Client: A histidine, the second of an adjacent pair, sits on a helical face of my target, a DUF7344 domain-containing protein from an unclassified Halogeometricum. I'm considering a nanobody against it.

The target sequence is: MTDSRPEQTSAPPSESGSALDSPPQDACYDVLADRRRRYAVESLGECQTPMAVADLADEVAAREHAAPLADVSDEERERVLISLHHLHLPKLADWEVVEYARERGNVSLTPEGERVRAFLDDVTDVLL

The starting nanobody is: EVQLVESGGGLVQAGGSLRLSCVASGIDISNGMLAWYRQPPGNERDWVATIYHSTSLYADSVKGRFTVSRDNAKNTLYLQMNSLEPEDTATYYCWDDYNEIWGQGTLVTVSS

Predicted complex (target, then binder):
């Protein structure tokens, strides 16, 4: 008499994605949630690594002000450096997005960090 | 030989104030990057505040209530804590970034 319940049309066309082709959702969300962390990940992907944390701070400060570094005050550059060193780089390292050599003051993207950066590039390209 | 010694912790009621001190010996703290961290009972160490040159920065949870400062003549780092809340209960540690050393810690208990 009756068939079972009606078919729910929900599935998007599947792509044969791999199980590990995207970064962990929590890491992407946590990086996206803070503008300074986003800029840090972007800068590490665009520059030769390992990168000195002081140089990273300068790149991030310039991005935040949308201006050449010469137009950014020393105080703001120091605020960025302090926050990277004590807050953002430790979090990024805990999320395995960066390797942070605290003793040397150097930082580089991990392979997972490169995947997160690629995701962020896609998101920012969609801008609207 | 290099040592950081915190003091000034104790029991205080919510809304109260405390001033923590961190006396350094064997190093000159004049222009270093120096920080306060805190470890709530059963939790990991959290960053609280940093001073570097004349620039200070604070964790959001303490901003506007805590002030970090440095007295170079006394080789001492301070943390002025105002409007204390029970959530501020923790062992507070001084950290010197150059030498990568911690102090012994001083316990702050804020009662409701």
């Amino acid at each position: 008499m009756t068939d079972s319940r009606p078919e729910q049309t929900s599935a998007p066309p599947s792509e044969s994605g791999s199980a590990l082709d995207s970064p962990p959702q929590d890491a992407c969300y946590d990086v996206l949630a803070d503008r300074r962390r986003r800029y840090a990940v972007e800068s590490l992907g665009e520059c030769q690594t390992p990168m000195a944390v002081a140089d990273l701070a300068d790149e991030v400060a310039a991005r935040e002000h949308a201006a050449p570094l010469a137009d950014v005050s020393d105080e703001e550059r120091e605020r960025v450096l302090i926050s990277l060193h004590h807050l953002h780089l430790p979090k990024l390292a805990d999320w395995e997005v960066v390797e942070y050599a605290r003793e040397r003051g150097n930082v580089s993207l991990t392979p997972e960090g490169e995947r997160v950066r690629a995701f962020l590039d896609d998101v920012t390209d969609v801008l609207l | 030989e290099v040592q950081l010694v915190e003091s000034g912790g104790g029991l205080v009621q919510a809304g109260g104030s405390l001033r923590l001190s961190c006396v350094a010996s064997g190093i000159d703290i004049s222009n270093g990057m120096l920080a306060w961290y805190r470890q709530p009972p059963g939790n990991e160490r959290d960053w609280v505040a940093t001073i570097y040159h004349s620039t200070s920065l604070y964790a959001d949870s303490v901003k506007g209530r805590f002030t970090v400062s440095r007295d170079n003549a006394k080789n001492t780092l301070y943390l002025q804590m105002n409007s204390l809340e029970p959530e501020d209960t923790a062992t507070y540690y001084c950290w010197d970034d150059y030498n990568e050393i911690w102090g012994q810690g001083t316990l702050v208990t804020v009662s409701s």

Consultant: None of these binders has been made or tested, so every structure and effect on binding is a prediction. Numbering runs sequentially along each chain, without an antibody scheme. Each step substitutes residues in the baseline, meaning the best binder so far.

Client: Take Y58→P in CDR2, where the starting design has no reliable pose to show contacts. Does it bind worse than the baseline?

Consultant: No, it's predicted to bind far better, and it becomes the baseline. P58 makes no consistent contact with the target, so the effect is probably indirect. Proline restricts the backbone and may help position the neighbouring CDR2 residues.

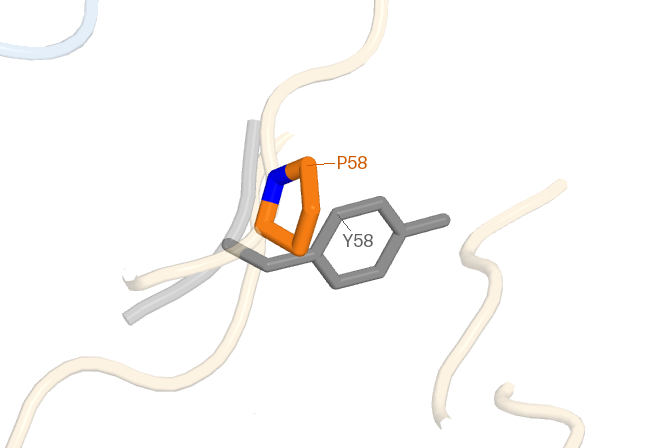
Y58→P, with no target residue near enough to draw; close-ups show old side chains in gray, new ones in orange and target residues in blue. Each close-up shows one of several predicted models, with close polar atoms joined by dashes; the description keeps to bonds found in a majority of the models.

Client: Y52 in CDR2 lies against target E78, L81 and I82. Is Y52→E tolerated without loss of affinity?

Consultant: No, much of the predicted affinity is lost. Glutamate only grazes those three residues. It probably suffers both from lacking a ring to cover the hydrophobic pair and from bringing negative charge near E78.

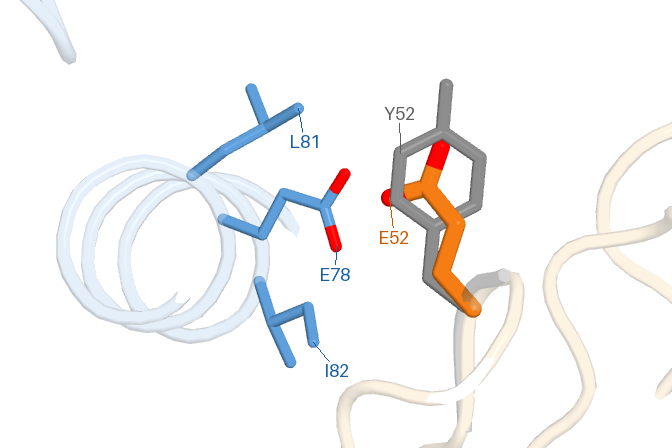
Y52→E beside target E78, L81 and I82.

Client: T50, also in CDR2, contacts target I82 and H86 and hydrogen-bonds to H86. Does T50→I improve or worsen binding?

Consultant: It worsens predicted binding sharply, leaving no dependable pose. Isoleucine is branched like threonine but larger and without a hydroxyl, so both fit and hydrogen bonding may suffer.

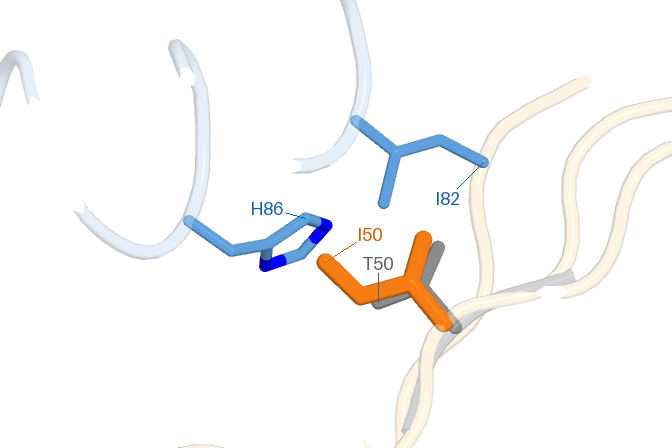
T50→I, overlaid on the baseline pose, with target I82 and H86.

Client: Consider A35→V/T50→Y/Y52→S. A35 in CDR1 just brushes target H86, while T50 and Y52 together cover E78, L81, I82 and H86. Is this variant worse?

Consultant: Yes, far worse in the prediction, and its placement is uncertain. Crowding near target H86 and losing the ring at binder position 52 are both plausible causes, but this step can't separate them.

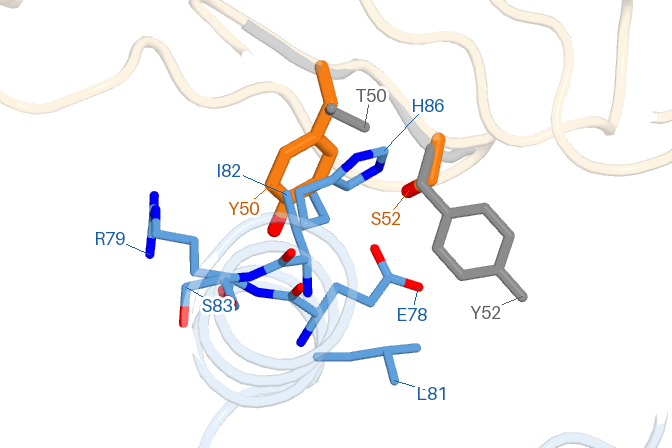
T50→Y/Y52→S, overlaid on the baseline pose, with target E78, R79, L81, I82, S83 and H86.

Client: L57 in CDR2 rests on target R79, I82 and S83. Is L57→S tolerated?

Consultant: No, computed affinity drops. Serine keeps only the contact with I82, and is probably too short and polar to cover the surface that leucine does.

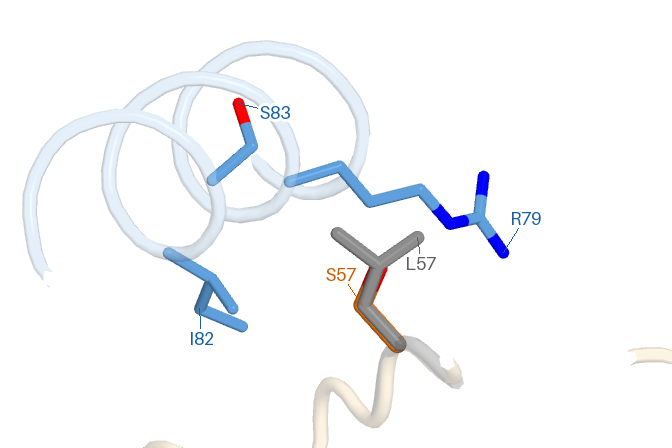
L57→S beside target R79, I82 and S83.

Client: M33 in CDR1 sits against target H85 and H86. Which way does M33→Y move binding?

Consultant: Predicted binding gets much worse. Tyrosine keeps both contacts, reaches I82 and hydrogen-bonds to H86, but binder D97 loses its packing and hydrogen bond with target H85. The rigid ring may disturb its neighbours where flexible methionine adapts.

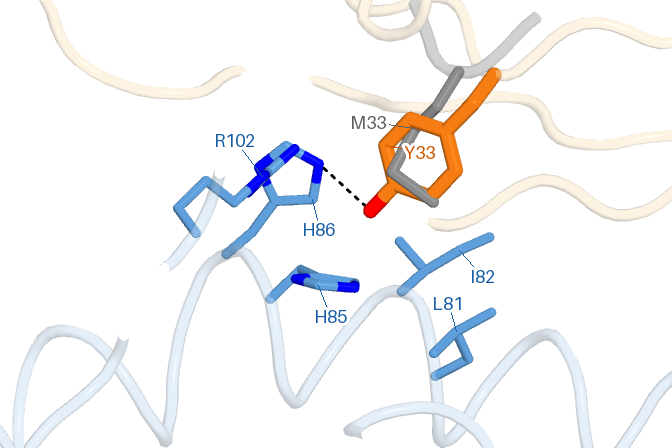
M33→Y with target L81, I82, H85, H86 and R102.

Client: Now T50→P/H53→F/D97→E. T50 meets target I82 and H86, and H53 in CDR2 hydrogen-bonds to target E78. D97 in CDR3 packs and hydrogen-bonds with target H85 and forms a salt bridge with R102. Is binding weaker?

Consultant: Yes, it's expected to be far weaker, and no convincing pose emerges. Three polar interactions are altered at once, so none of the substitutions can be singled out.

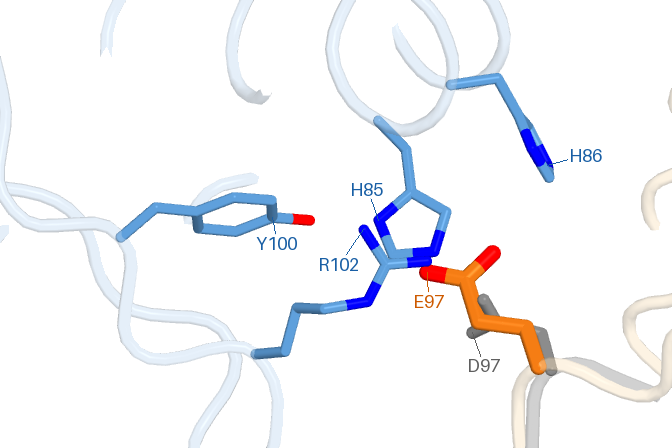
D97→E, overlaid on the baseline pose, with target H85, H86, Y100 and R102.

Client: Y98, N99 and E100 in CDR3 have no stable contact with the target. Is Y98→W/N99→R/E100→G tolerated?

Consultant: Yes, predicted affinity even improves, and all three join P58 in the baseline. The new residues make no stable contacts either. A change in loop shape or less negative charge near an acidic target might help, but the contacts offer no explanation.

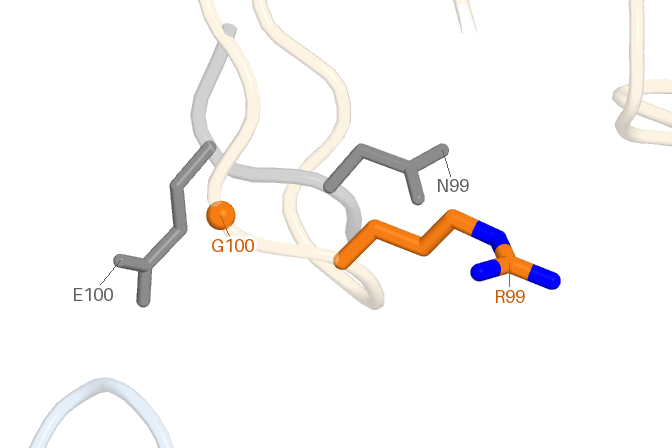
N99→R/E100→G, with no target residue near enough to draw.

Client: S56 in CDR2 grazes target R79. Does S56→T help or hurt?

Consultant: Neither; it looks neutral in the prediction, so S56 stays. Threonine has no lasting contact, suggesting that the light touch on R79 matters little.

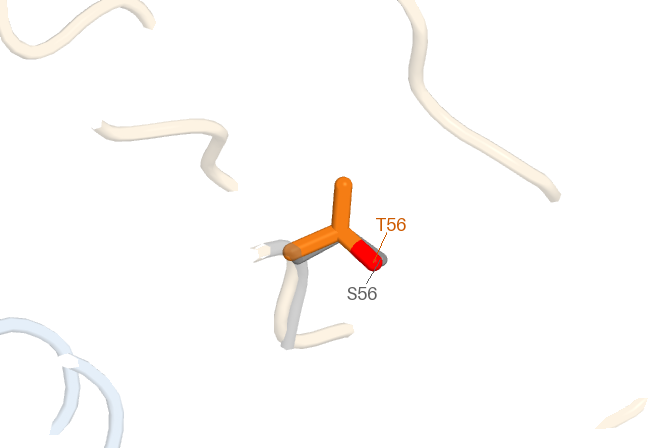
S56→T, with no target residue near enough to draw.

Client: Binder W98 has no regular contact with the target. Is W98→G worse than the baseline?

Consultant: No, their predicted binding is comparable, and W98 stays. Glycine makes no regular contact either. The large ring seems dispensable in this baseline, so it's unlikely to explain the earlier CDR3 gain alone.

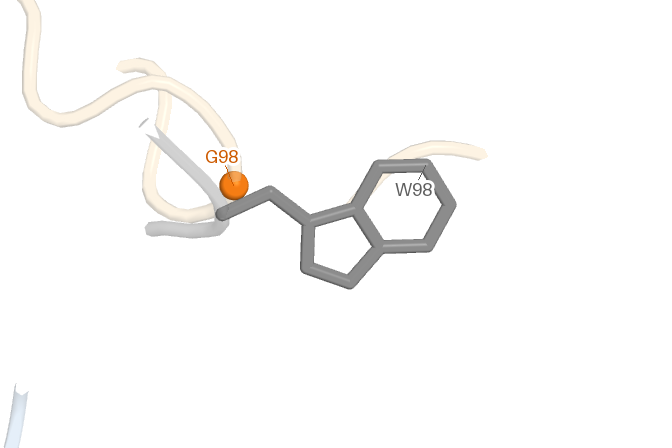
W98→G, with no target residue near enough to draw.

Client: In this baseline, L57 contacts target I82 and S83. Is L57→I tolerated?

Consultant: No, the computed loss is large. Isoleucine keeps I82 and touches R79, but gives up S83. Taken with the serine result, this suggests that leucine's shape matters: an equally hydrophobic side chain branching nearer the backbone isn't enough.

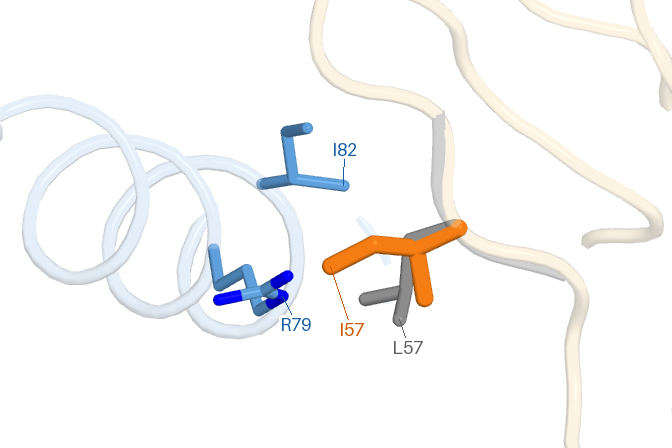
L57→I near target R79 and I82, with the baseline overlaid on the new pose.

Client: T55 in CDR2 nestles against target E75, E78 and R79, with a hydrogen bond to E78. Does T55→Y improve or worsen binding?

Consultant: It worsens predicted binding greatly, and the binder has no trustworthy placement. Tyrosine has a hydroxyl too, but at the end of a long ring that probably can't fit so close to the helix.

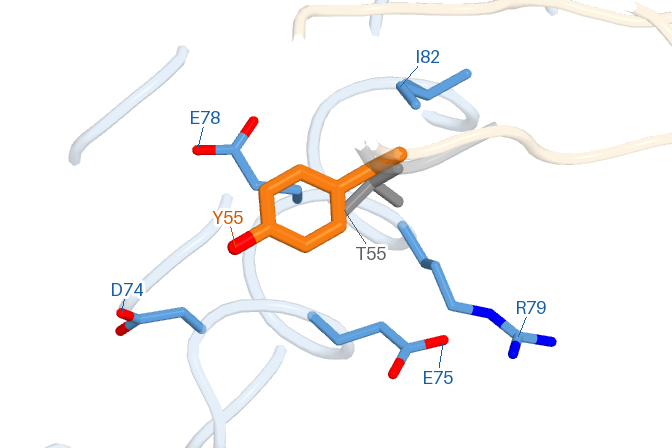
T55→Y with target D74, E75, E78, R79 and I82.

Client: What about T50→Y alone, replacing the threonine that contacts target I82 and hydrogen-bonds to H86? Is that worse?

Consultant: Yes, it's modelled as far worse. Tyrosine touches both residues without the hydrogen bond, and the pose shifts. Binder M33 trades H86 for I82, while in the framework Y37 loses its hydrogen bond to H86 and W47 comes off I82. The ring seems to push the interface out of register.

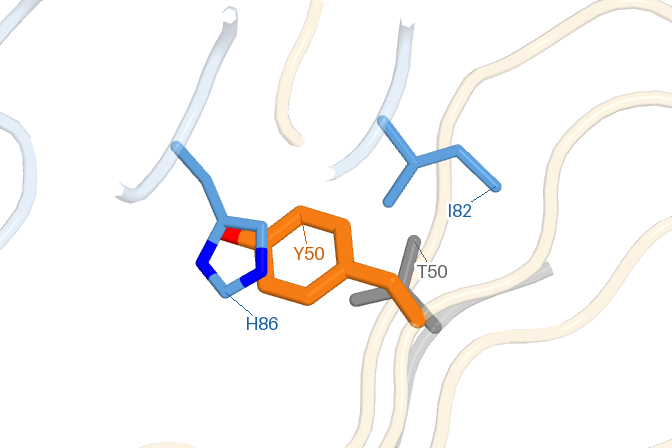
T50→Y near target I82 and H86, with the baseline overlaid on the new pose.

Client: D97 in CDR3 now has just its salt bridge with target R102. Is D97→T tolerated?

Consultant: Yes, and predicted affinity rises, so T97 enters the baseline. Threonine contacts target H86 and R102, hydrogen-bonds to H86 and makes a backbone hydrogen bond with R102. Binder W98 also settles against H85, and M33 moves from H86 to I82. This closer fit apparently outweighs the lost salt bridge.

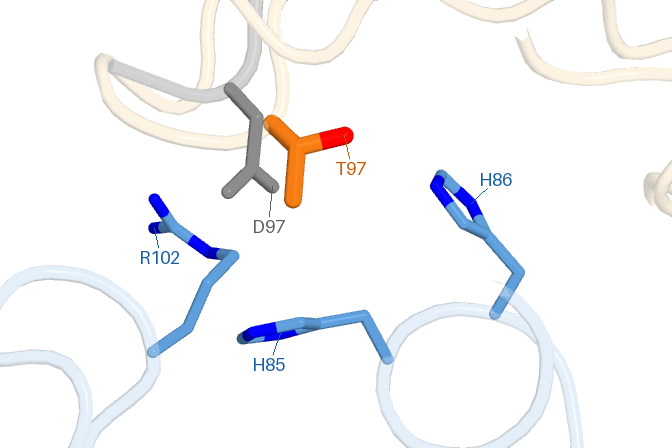
D97→T with target H85, H86 and R102.

Client: Y52 still covers target E78, L81 and I82. Is Y52→H a gain or a loss?

Consultant: Neither; predicted binding is about level, and Y52 stays. Histidine keeps I82 and hydrogen-bonds to E78, but gives up L81. Binder H53 loses its packing on E78, and T55 its hydrogen bond there. Given the glutamate result, an aromatic ring without negative charge seems to suit this spot.

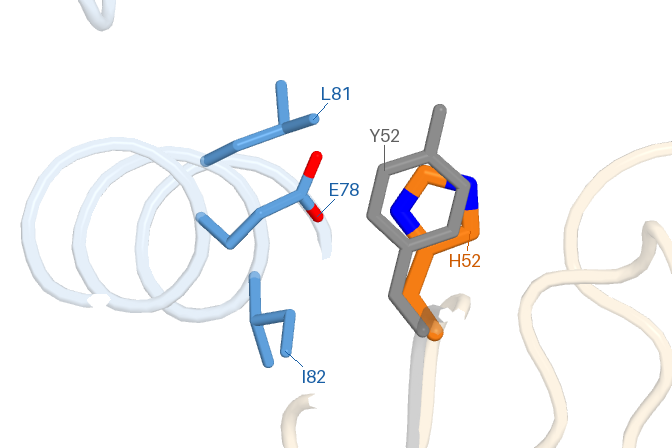
Y52→H beside target E78, L81 and I82.

Client: With T50 still touching target I82 and hydrogen-bonded to H86, is T50→N worse than the baseline?

Consultant: Yes, far worse by prediction. Yet asparagine keeps both contacts and the hydrogen bond, and binder T55 even reaches I82, so the contacts don't account for it. Since every replacement here fares badly, threonine's exact size and shape may matter along with its hydroxyl.

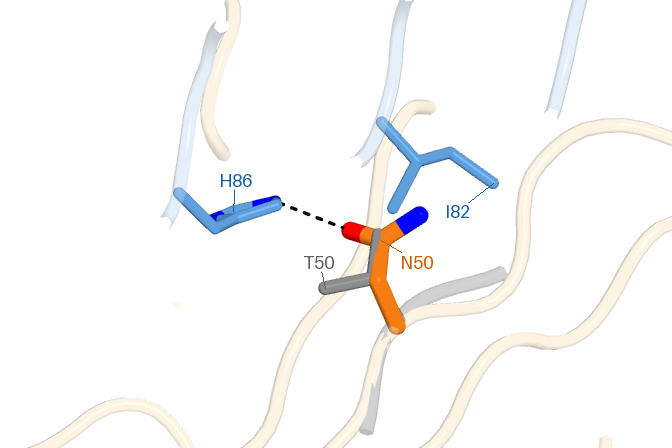
T50→N with target I82 and H86.

Client: Binder H53 leans on target E78 and hydrogen-bonds to it. Is H53→F tolerated by itself?

Consultant: Yes, with expected affinity essentially unchanged, so H53 stays. Phenylalanine only skims E78, suggesting that the hydrogen bond is dispensable. That also points toward T50→P or D97→E as the trouble in the earlier combination, though the baseline has since changed.

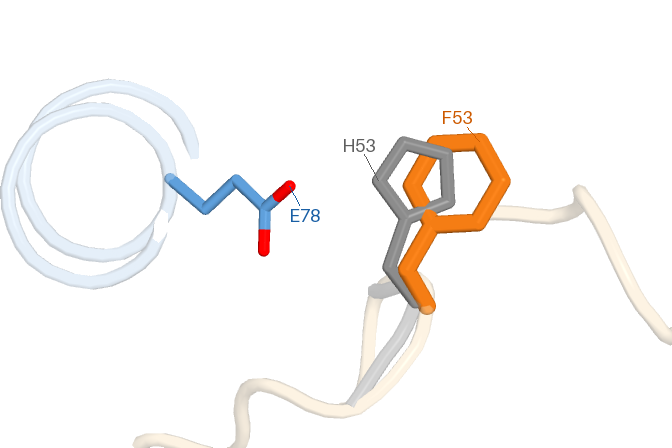
H53→F near target E78, with the baseline overlaid on the new pose.

Client: R99 in CDR3 lightly touches target R102. Does restoring asparagine with R99→N improve or worsen binding?

Consultant: Neither; the prediction is neutral, and R99 stays. Asparagine touches R102 just as lightly, so positive charge here seems unnecessary. That leaves G100 as a candidate for the earlier CDR3 gain, but no variant isolates it.

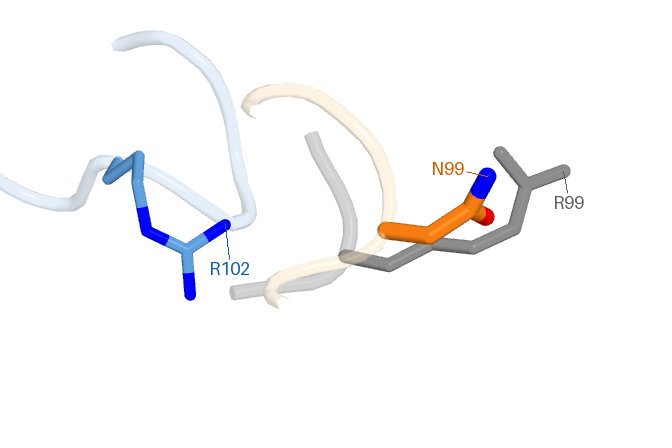
R99→N near target R102.

Client: Consider I29→V/H53→R/R99→N. I29 in CDR1 has no persistent target contact, H53 packs and hydrogen-bonds with target E78, and R99 grazes target R102. Is this worse?

Consultant: No, computed binding is comparable, and the baseline stands. V29 has no persistent contact, N99 grazes R102, and binder T55 gains contact with I82. R53 lies against E78 without a salt bridge, despite their opposite charges. These positions seem permissive, though opposing effects could cancel.

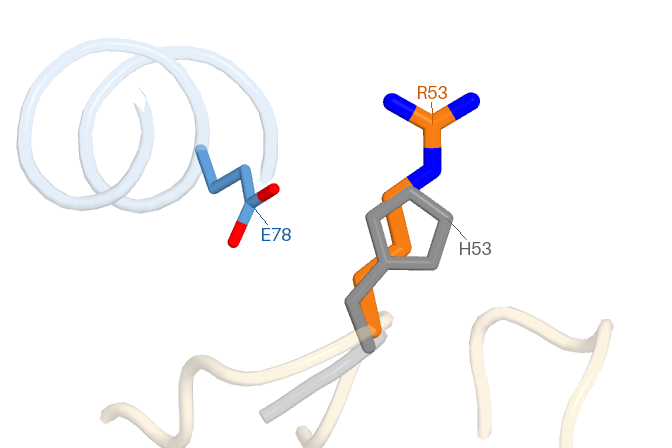
H53→R near target E78, with the baseline overlaid on the new pose.

Client: Which design comes out best overall?

Consultant: The one carrying Y58→P/D97→T/Y98→W/N99→R/E100→G. It has a confidently modelled interface and is predicted to bind far better than the start.

Its sequence is: EVQLVESGGGLVQAGGSLRLSCVASGIDISNGMLAWYRQPPGNERDWVATIYHSTSLPADSVKGRFTVSRDNAKNTLYLQMNSLEPEDTATYYCWDTWRGIWGQGTLVTVSS

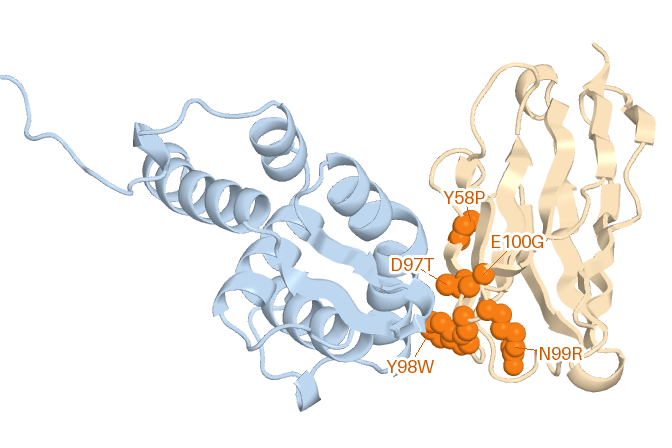
The final complex, with the target pale blue, the binder pale orange and side chains that differ from the start as orange spheres.

Client: So what does this target want from a binder?

Consultant: The predictions favor a close fit around target I82 and H86. Binder T50 and framework W47 contact both, while T50, Y37 and T97 hydrogen-bond to H86. Flexible M33 covers target L81, I82 and H85. Binder W95, T97 and W98 engage target R102, the latter two with backbone hydrogen bonds, and threonine is preferred to aspartate at 97. Y37, W47 and W95 are never varied, so their importance rests on the modelled contacts.

Along the helix, the predictions favor an aromatic ring at binder position 52, compact threonine at 55 against target E75, E78 and R79, and leucine at 57 over target R79, I82 and S83. Proline at 58 is strongly favored despite making no consistent contact. Binder positions 53, 56, 98 and 99 accept the alternatives tried.

They argue against replacing T50 or L57, even conservatively, against acidic side chains at 52, and against bulky rings at 33 or 55. At this site, an extra contact or a preserved hydrogen bond seems to count for little unless the side chain also fits.